The binder covered a helix and the neighboring strands of a DUF3024 domain-containing protein from Alcaligenaceae, a surface where charged side chains surround small hydrophobic patches.

Target sequence: MAFSELELARVHRTMASYIARRRPRPEIREQLDIGYSVEGQSVIIHEDRQLYDGSRLLEPIAKATWVKTQKVWKVFWMRADLRWHSYEPLAKTSTLDKVLAGLDADPYGCFWG

Starting antibody Fv: VH: EVQLQQSGAELVKPGASVKLSCTASGFTFTLYSMHWVKQRPEQGLEWIGRINPGNGETKYDPKFQGKATITADTSSNSAYLQLSSLTSEDTAVYYCSRRDYGFALGYWGQGTLVTVSA VL: DIQMTQSPSSLSASLGGKVTITCKASQDIDDFLAWYQHKPGKGPRLLIHYASELQPGIPSRFSGSGSGRDYSFSISNLEPEDIATYYCLQTIPPYTFGGGTKLEIK

This is the structural model for those sequences.
Amino acid sequence: MAFSELELARVHRTMASYIARRRPRPEIREQLDIGYSVEGQSVIIHEDRQLYDGSRLLEPIAKATWVKTQKVWKVFWMRADLRWHSYEPLAKTSTLDKVLAGLDADPYGCFWG
Amino acid sequence: EVQLQQSGAELVKPGASVKLSCTASGFTFTLYSMHWVKQRPEQGLEWIGRINPGNGETKYDPKFQGKATITADTSSNSAYLQLSSLTSEDTAVYYCSRRDYGFALGYWGQGTLVTVSA
Amino acid sequence: DIQMTQSPSSLSASLGGKVTITCKASQDIDDFLAWYQHKPGKGPRLLIHYASELQPGIPSRFSGSGSGRDYSFSISNLEPEDIATYYCLQTIPPYTFGGGTKLEIK
Repeated sequence: MAFSELELARVHRTMASYIARRRPRPEIREQLDIGYSVEGQSVIIHEDRQLYDGSRLLEPIAKATWVKTQKVWKVFWMRADLRWHSYEPLAKTSTLDKVLAGLDADPYGCFWG
Repeated sequence: EVQLQQSGAELVKPGASVKLSCTASGFTFTLYSMHWVKQRPEQGLEWIGRINPGNGETKYDPKFQGKATITADTSSNSAYLQLSSLTSEDTAVYYCSRRDYGFALGYWGQGTLVTVSA
Repeated sequence: DIQMTQSPSSLSASLGGKVTITCKASQDIDDFLAWYQHKPGKGPRLLIHYASELQPGIPSRFSGSGSGRDYSFSISNLEPEDIATYYCLQTIPPYTFGGGTKLEIK
């Protein structure tokens, strides 16, 4: 299942605002930046780093999945086993903005260390 | 710096196909949808469609389904527009564009002229 | 498919003046509307997104407003560089452009 076009437009609007606020200053971005992608009904936030060969390495940090039947976002974090694990403090969050506020707070250091 | 470099002008015969390219640099290719836009003199701009390079998903304006095929190659950071069964109505400048951080089209290539001539 | 009606199709105005261009959508587009400047031989230039948000580096004499189905774009203190064709774009896929407004400065 995937977002409708209007849902997708709203997700992009929200994520654009978040990334603009969260990004490092422009002169650092060649080395380290943050971004997002949308897969199905999930938004994935990445660290975006330059490798020595000039390519980019995307490292997933957080995933937020919209569960349409429950009308909530479910949040996951990437652990050292390279698997997504449920992030219980944001397990039933009604809006993407609240998810992002929770990620910024990061009281347990799961996303930003 | 974000750059979108488009392939050179094409002169093609009616009934043929053409494949245009758009090579991206200065950003992570898989994070942003790539769009194609047609511009004919006096007809203005028309959105053809988009591709999500991360998963290959496409969306087209219904007027271009069957006419246009959009693909991407993440190994070369390139998006492509293939136009089939060319007619004089396909004579136009074709732009590639990258989605902004929002949903608008913030970065544009220089355009590729396709001329369909008998 | 969302239809965009842009008016007027052409304008002539004096340097230092102000012009206003409108776009009307066939349905509510929730401010998912952008304004572009297009000059011959170049790709379109994004001026305004999300109806009223000015792109970085774009002069504040460009402005956008509106909501729902009805949107406006204005250029104040017109300069010679503003000679161009202007388009609105609604950004709920499939995207649709307005018909364009050719601006001439006398």

Numbering runs sequentially along each chain, not by an antibody scheme. All structures and outcomes were computed, and none was confirmed by experiment. Each variant was built on and compared with the best design so far, the template.

## Variant 1

Heavy-chain F103P replaced a CDR-H3 ring that lay against Leu8, Ala9 and His12 of the target helix. The variant outperformed the starting design in silico and became the template. Proline only grazed target Ala9, His12 and Arg13, so contacts did not explain the gain; it may have stiffened the loop.

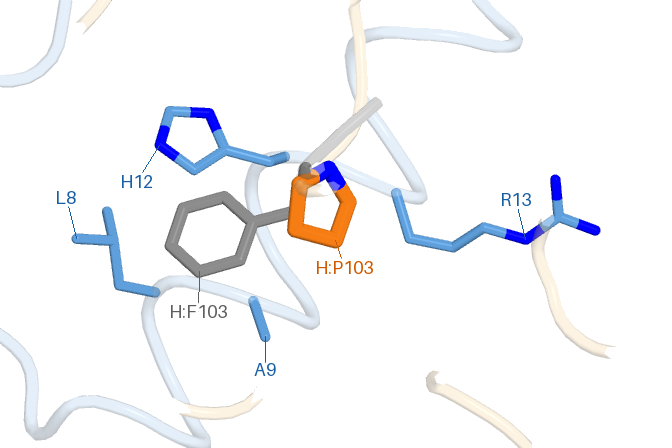
Heavy-chain F103P by target Leu8, Ala9, His12 and Arg13, with the old side chain gray, the new one orange and target residues blue. Throughout, dashed lines are the polar contacts of just the one model drawn; the text goes by what most predictions agree on, which may be fewer bonds.

## Variant 2

Heavy-chain Y101D removed a tyrosine that contacted target Ala16, Ile19 and Arg23, hydrogen-bonding to Arg23 and, through its backbone, to Tyr36. The result was a far poorer predicted binder. No reliable pose emerged, perhaps because this template depended on the ring's broad contact.

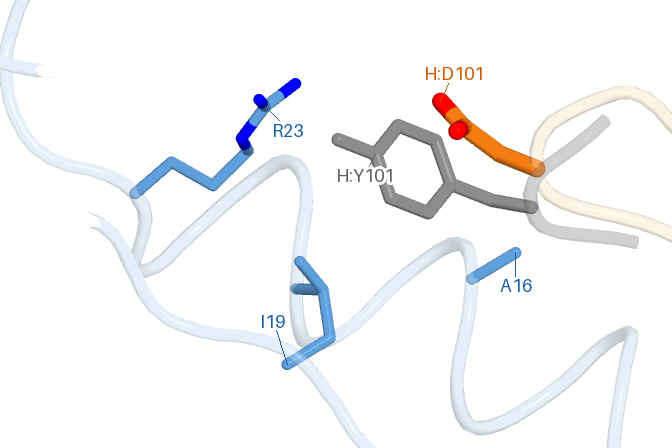
Heavy-chain Y101D by target Ala16, Ile19 and Arg23.

## Variant 3

Heavy-chain P103R came with light-chain D30E/F32Y. In CDR-L1, Asp30 had formed a salt bridge with target Arg10, and Phe32 had covered target Leu6, Ala9, Arg10 and Arg13. The variant ranked far worse. The model could not place it confidently; added bulk against the helix was one possible cause.

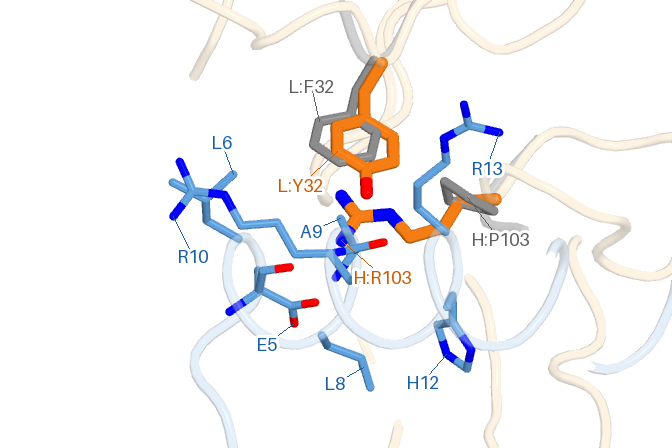
Light-chain F32Y and heavy-chain P103R, overlaid on the template's pose, by target Ala9, Arg10, His12 and Arg13.

## Variant 4

Light-chain F32V/T91G shrank both the ring on the helix and a CDR-L3 threonine that brushed target Ala9. Binding became much less likely, by the model. There was no dependable pose, but valine probably could not span the ring's patch.

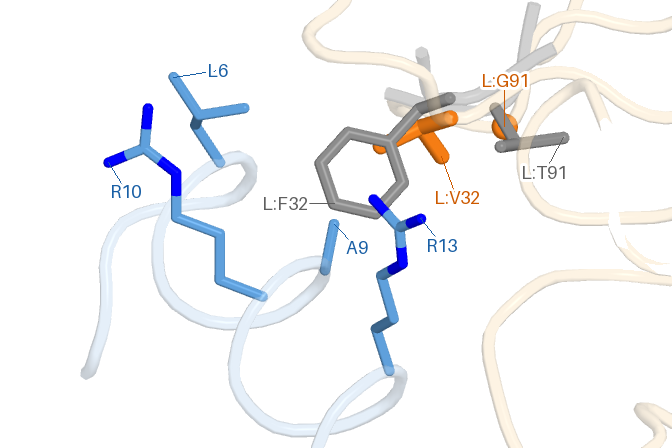
Light-chain F32V/T91G by target Leu6, Ala9, Arg10 and Arg13.

## Variant 5

Heavy-chain P103K and light-chain Y50W/T91W enlarged three residues facing the helix, including Tyr50 of CDR-L2, which rested on target Arg13. The combination badly underperformed in silico. Its placement was uncertain, and crowding was a plausible reason.

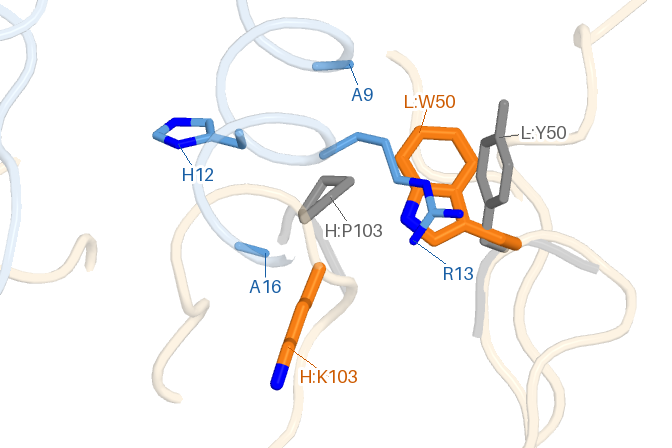
Light-chain Y50W and heavy-chain P103K, overlaid on the template's pose, by target Ala9, His12, Arg13 and Ala16.

## Variant 6

Heavy-chain T30R/Y101D was combined with light-chain P93V. Thr30 in CDR-H1 had skimmed target Leu58, Tyr101 had reached target Ala16, Ile19 and Arg23, and Pro93 had touched target Glu5. The variant ranked better and became the template.

Heavy-chain Asp101 kept target Ala16 and the backbone bond to Tyr36, the other two mutations preserved their contacts, and heavy-chain Thr28 gained packing against target Asp48. These small shifts did not explain why Y101D, so damaging alone, was now tolerated.

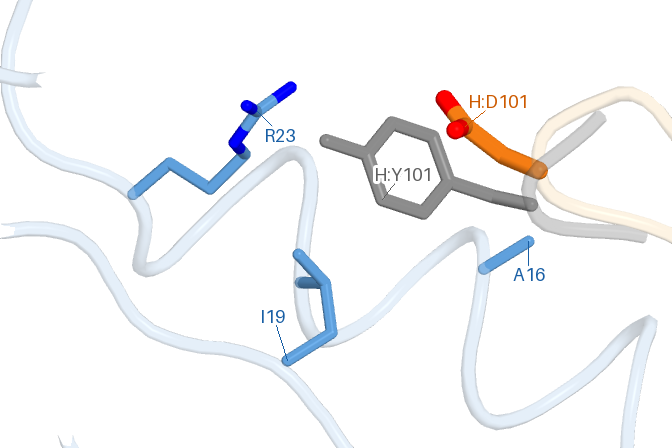
Heavy-chain Y101D by target Ala16, Ile19 and Arg23.

## Variant 7

Light-chain F32I/V93D changed the helix-covering ring and the valine beside target Glu5. The pair was predicted to be very harmful. Ile32 retained only target Ala9, Asp93 put an acid against Glu5, and heavy-chain Thr28 lost its packing on target Asp48. Reduced coverage and charge repulsion may both have contributed.

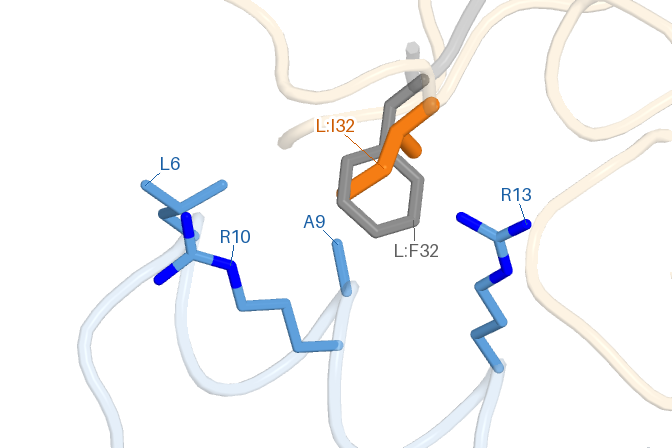
Light-chain F32I by target Leu6, Ala9, Arg10 and Arg13.

## Variant 8

Heavy-chain L31D/N52S altered a CDR-H1 leucine lying on target Leu58 and a CDR-H2 asparagine just reaching target Val38. This was a much poorer predicted binder. Asp31 met target Tyr36 and hydrogen-bonded to His46, while Ser52 made no lasting contact. The polar bond apparently could not replace the leucine pairing.

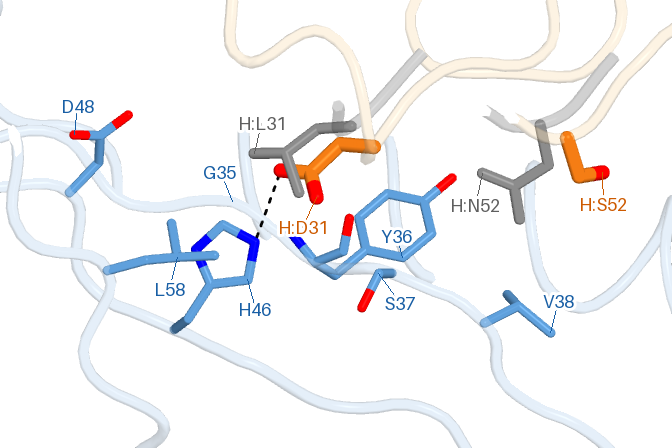
Heavy-chain L31D/N52S by target Tyr36, Val38, His46 and Leu58.

## Variant 9

Heavy-chain R30T/A104G accompanied light-chain D31E. Arg30 had grazed target Leu58, Asp31 had grazed target Arg13, and Ala104 had no stable partner. The set was predicted to be harmless, and the template stayed. Heavy-chain Pro103 settled against target His12, but little else changed, suggesting that Arg30 was dispensable here.

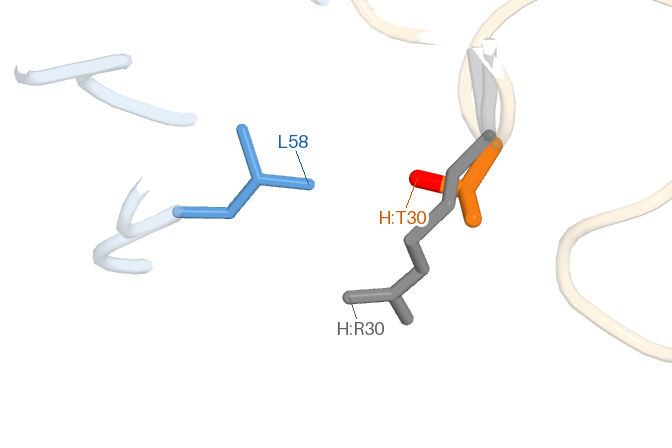
Heavy-chain R30T by target Leu58.

## Variant 10

Heavy-chain L31M alone replaced the leucine on target Leu58. It ranked far worse. Methionine kept Leu58 and added target Gly35 and Tyr36, but heavy-chain Thr28 lost its packing on target Asp48, as also happened with L31D/N52S. The site seemed to prefer leucine's branched shape over longer reach.

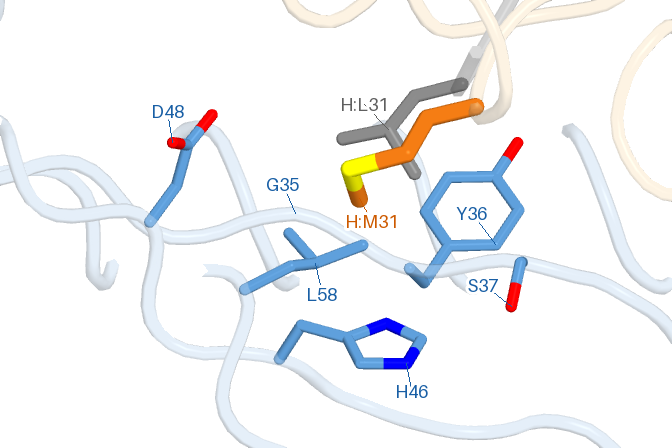
Heavy-chain L31M by target Gly35, Tyr36, Asp48 and Leu58.

## Variant 11

Light-chain D30E lengthened the acid paired with target Arg10. The ranking hardly moved, and the template was retained. Glutamate kept the salt bridge and also touched target Leu6, so charge appeared to matter more than length.

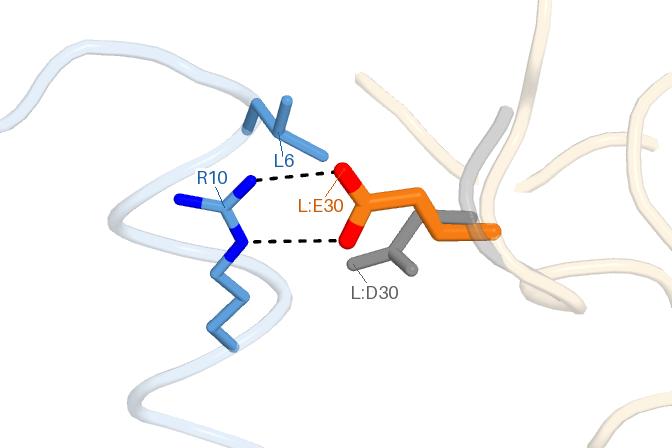
Light-chain D30E by target Leu6 and Arg10.

## Variant 12

Heavy-chain D101S and light-chain Y50F changed the residues lying on target Ala16 and Arg13, respectively. The variant underperformed in silico. Both contacts survived, but Arg13 traded its salt bridge with light-chain Glu53 for one with light-chain Asp30. The missing tyrosine hydroxyl may have allowed this shift, though neither mutation was tested alone.

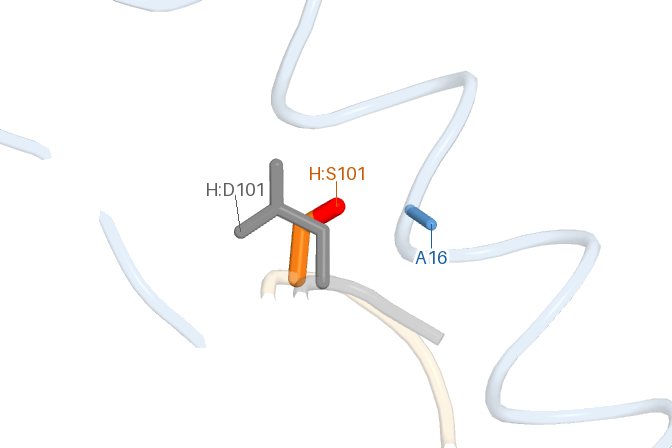
Heavy-chain D101S by target Ala16.

## Variant 13

Light-chain T91V/V93S changed the CDR-L3 residues near target Ala9 and Glu5. By the model, binding was about as likely as before, so neither was kept. Both contacts persisted, and heavy-chain Asn52 gained a hydrogen bond to the target Val38 backbone. Small uncharged residues seemed acceptable at both positions.

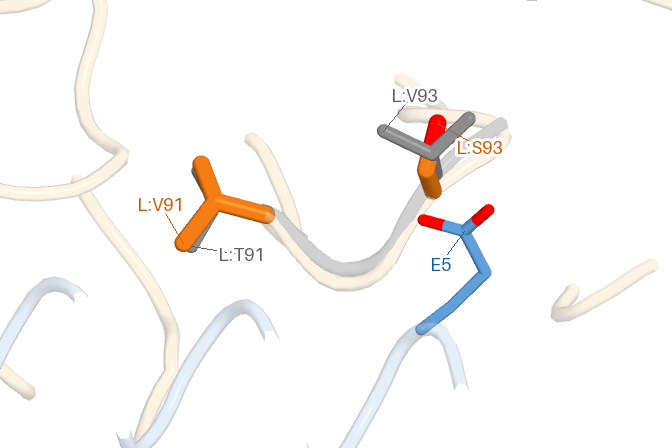
Light-chain T91V/V93S by target Glu5.

## Variant 14

Light-chain Y50D/I92H replaced the ring on target Arg13 and an isoleucine against target Glu5 and Leu6. These mutations were predicted to be harmful. Asp50 formed a salt bridge with Arg13, and His92 kept only Leu6. The bridges from light-chain Glu53 to Arg13 and heavy-chain Lys59 to Glu5 disappeared, probably outweighing the new one.

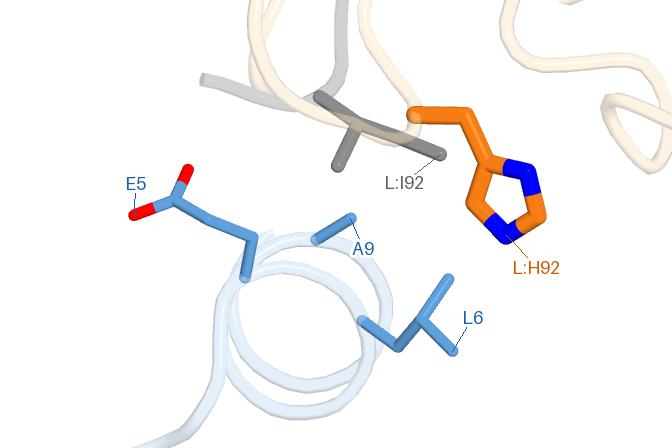
Light-chain I92H by target Glu5, Leu6 and Ala9.

## Variant 15

Heavy-chain R99Q joined light-chain D30E. Arg99 in CDR-H3 had hydrogen-bonded to target Tyr36, and Asp30 had paired with target Arg10. The variant was a better predicted binder and became the template.

Gln99 hydrogen-bonded to target His12, heavy-chain Asp101 gained packing on Tyr36, and Glu30 again reached target Leu6 and Arg10. Since D30E alone had been neutral, R99Q was the likely driver, perhaps because a shorter, uncharged donor suited this basic helix.

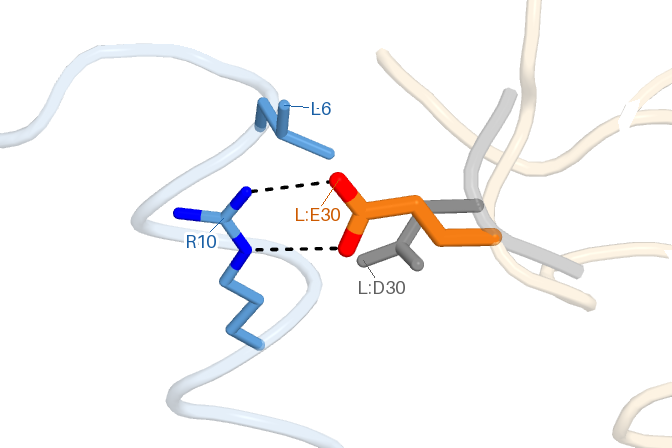
Light-chain D30E by target Leu6 and Arg10.

## Variant 16

Heavy-chain R30Y came with light-chain Y50M/E53D. Arg30 now rested on target Leu58, while Tyr50 and Glu53 held target Arg13. The model ranked this far worse. Tyr30 and Met50 kept their partners, but Asp53, probably too short, lost the salt bridge. Heavy-chain Thr28 also lost its hydrogen bond to target Asp48, so blame could not be assigned to one site.

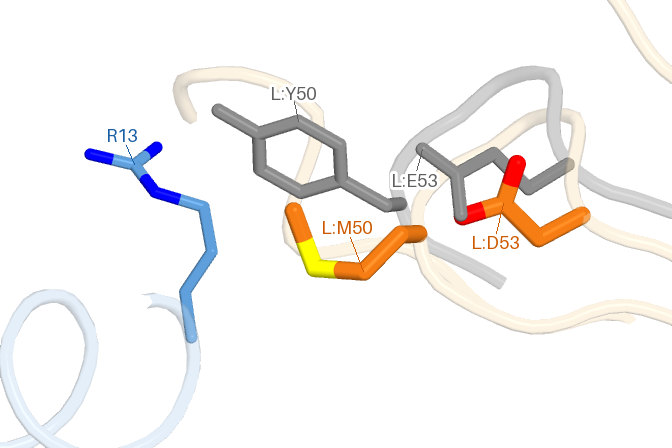
Light-chain Y50M/E53D by target Arg13.

## Variant 17

Heavy-chain G106A and light-chain T91V changed a CDR-H3 glycine with no regular target contact and the threonine near target Ala9. The pair was predicted to be harmless and was not adopted. Contacts stayed the same, as might be expected for modest changes at the margin.

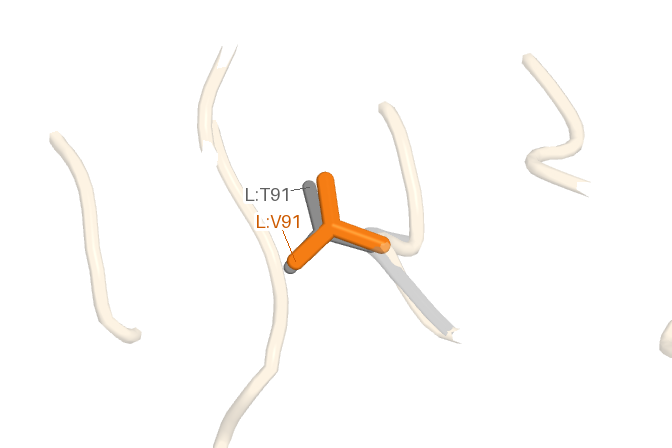
Light-chain T91V, with no target residue near enough to draw.

## Variant 18

Heavy-chain R30T and light-chain E30D/F32I altered the contact with target Leu58, the acid on target Arg10 and the ring over the helix. The variant strongly underperformed in silico. Thr30 only brushed Leu58, Asp30 kept its salt bridge, and Ile32 again touched only target Ala9. Both reversions had been tolerated earlier, making F32I the main suspect.

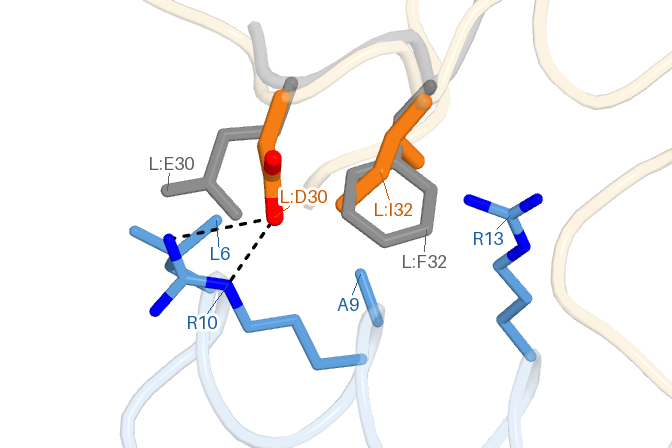
Light-chain E30D/F32I by target Leu6, Ala9, Arg10 and Arg13.

## The final design

Variant 15 was the best overall, carrying heavy-chain T30R/R99Q/Y101D/F103P and light-chain D30E/P93V. It ranked far better than the start, with a confidently predicted interface.

Final sequences: VH: EVQLQQSGAELVKPGASVKLSCTASGFTFRLYSMHWVKQRPEQGLEWIGRINPGNGETKYDPKFQGKATITADTSSNSAYLQLSSLTSEDTAVYYCSRQDDGPALGYWGQGTLVTVSA VL: DIQMTQSPSSLSASLGGKVTITCKASQDIEDFLAWYQHKPGKGPRLLIHYASELQPGIPSRFSGSGSGRDYSFSISNLEPEDIATYYCLQTIVPYTFGGGTKLEIK

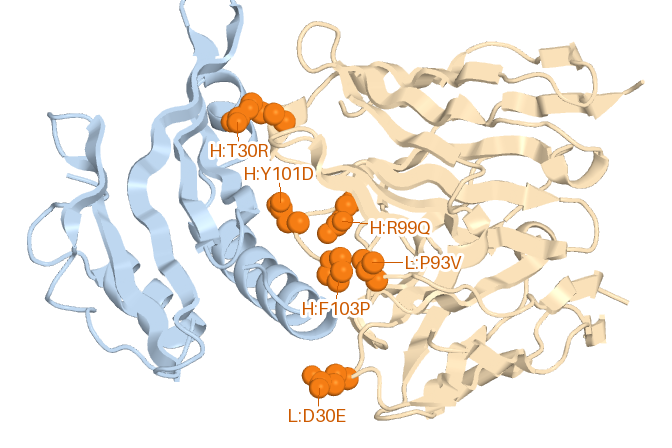
The final complex, with the target pale blue, the binder pale orange and mutated side chains as orange spheres.

## What the target wants

On the target helix, the predictions favored light-chain Phe32 across Leu6, Ala9, Arg10 and Arg13; every variant replacing it ranked far worse, though all carried other mutations. They also favored matched charges: either acid at light-chain position 30 for target Arg10, light-chain Glu53 alongside Tyr50 for target Arg13, and heavy-chain Lys59 for target Glu5, next to light-chain Ile92 and a small uncharged residue at 93.

In heavy-chain CDR-H3, the model preferred Pro103 and Gln99, the latter bonding to target His12. Asp101 lay against target Ala16, Ile19 and Tyr36, but was tolerated only in combination. On the strands, heavy-chain Leu31 suited target His46 and Leu58, while heavy-chain Thr28 and Asn55 hydrogen-bonded to target Asp48 and Glu39.

The predictions argued against replacing heavy-chain Leu31 or disturbing the pair around target Arg13 and, less cleanly, against long basic residues at heavy-chain position 103 or an acid facing target Glu5. Extra contacts alone did not ensure a better predicted binder.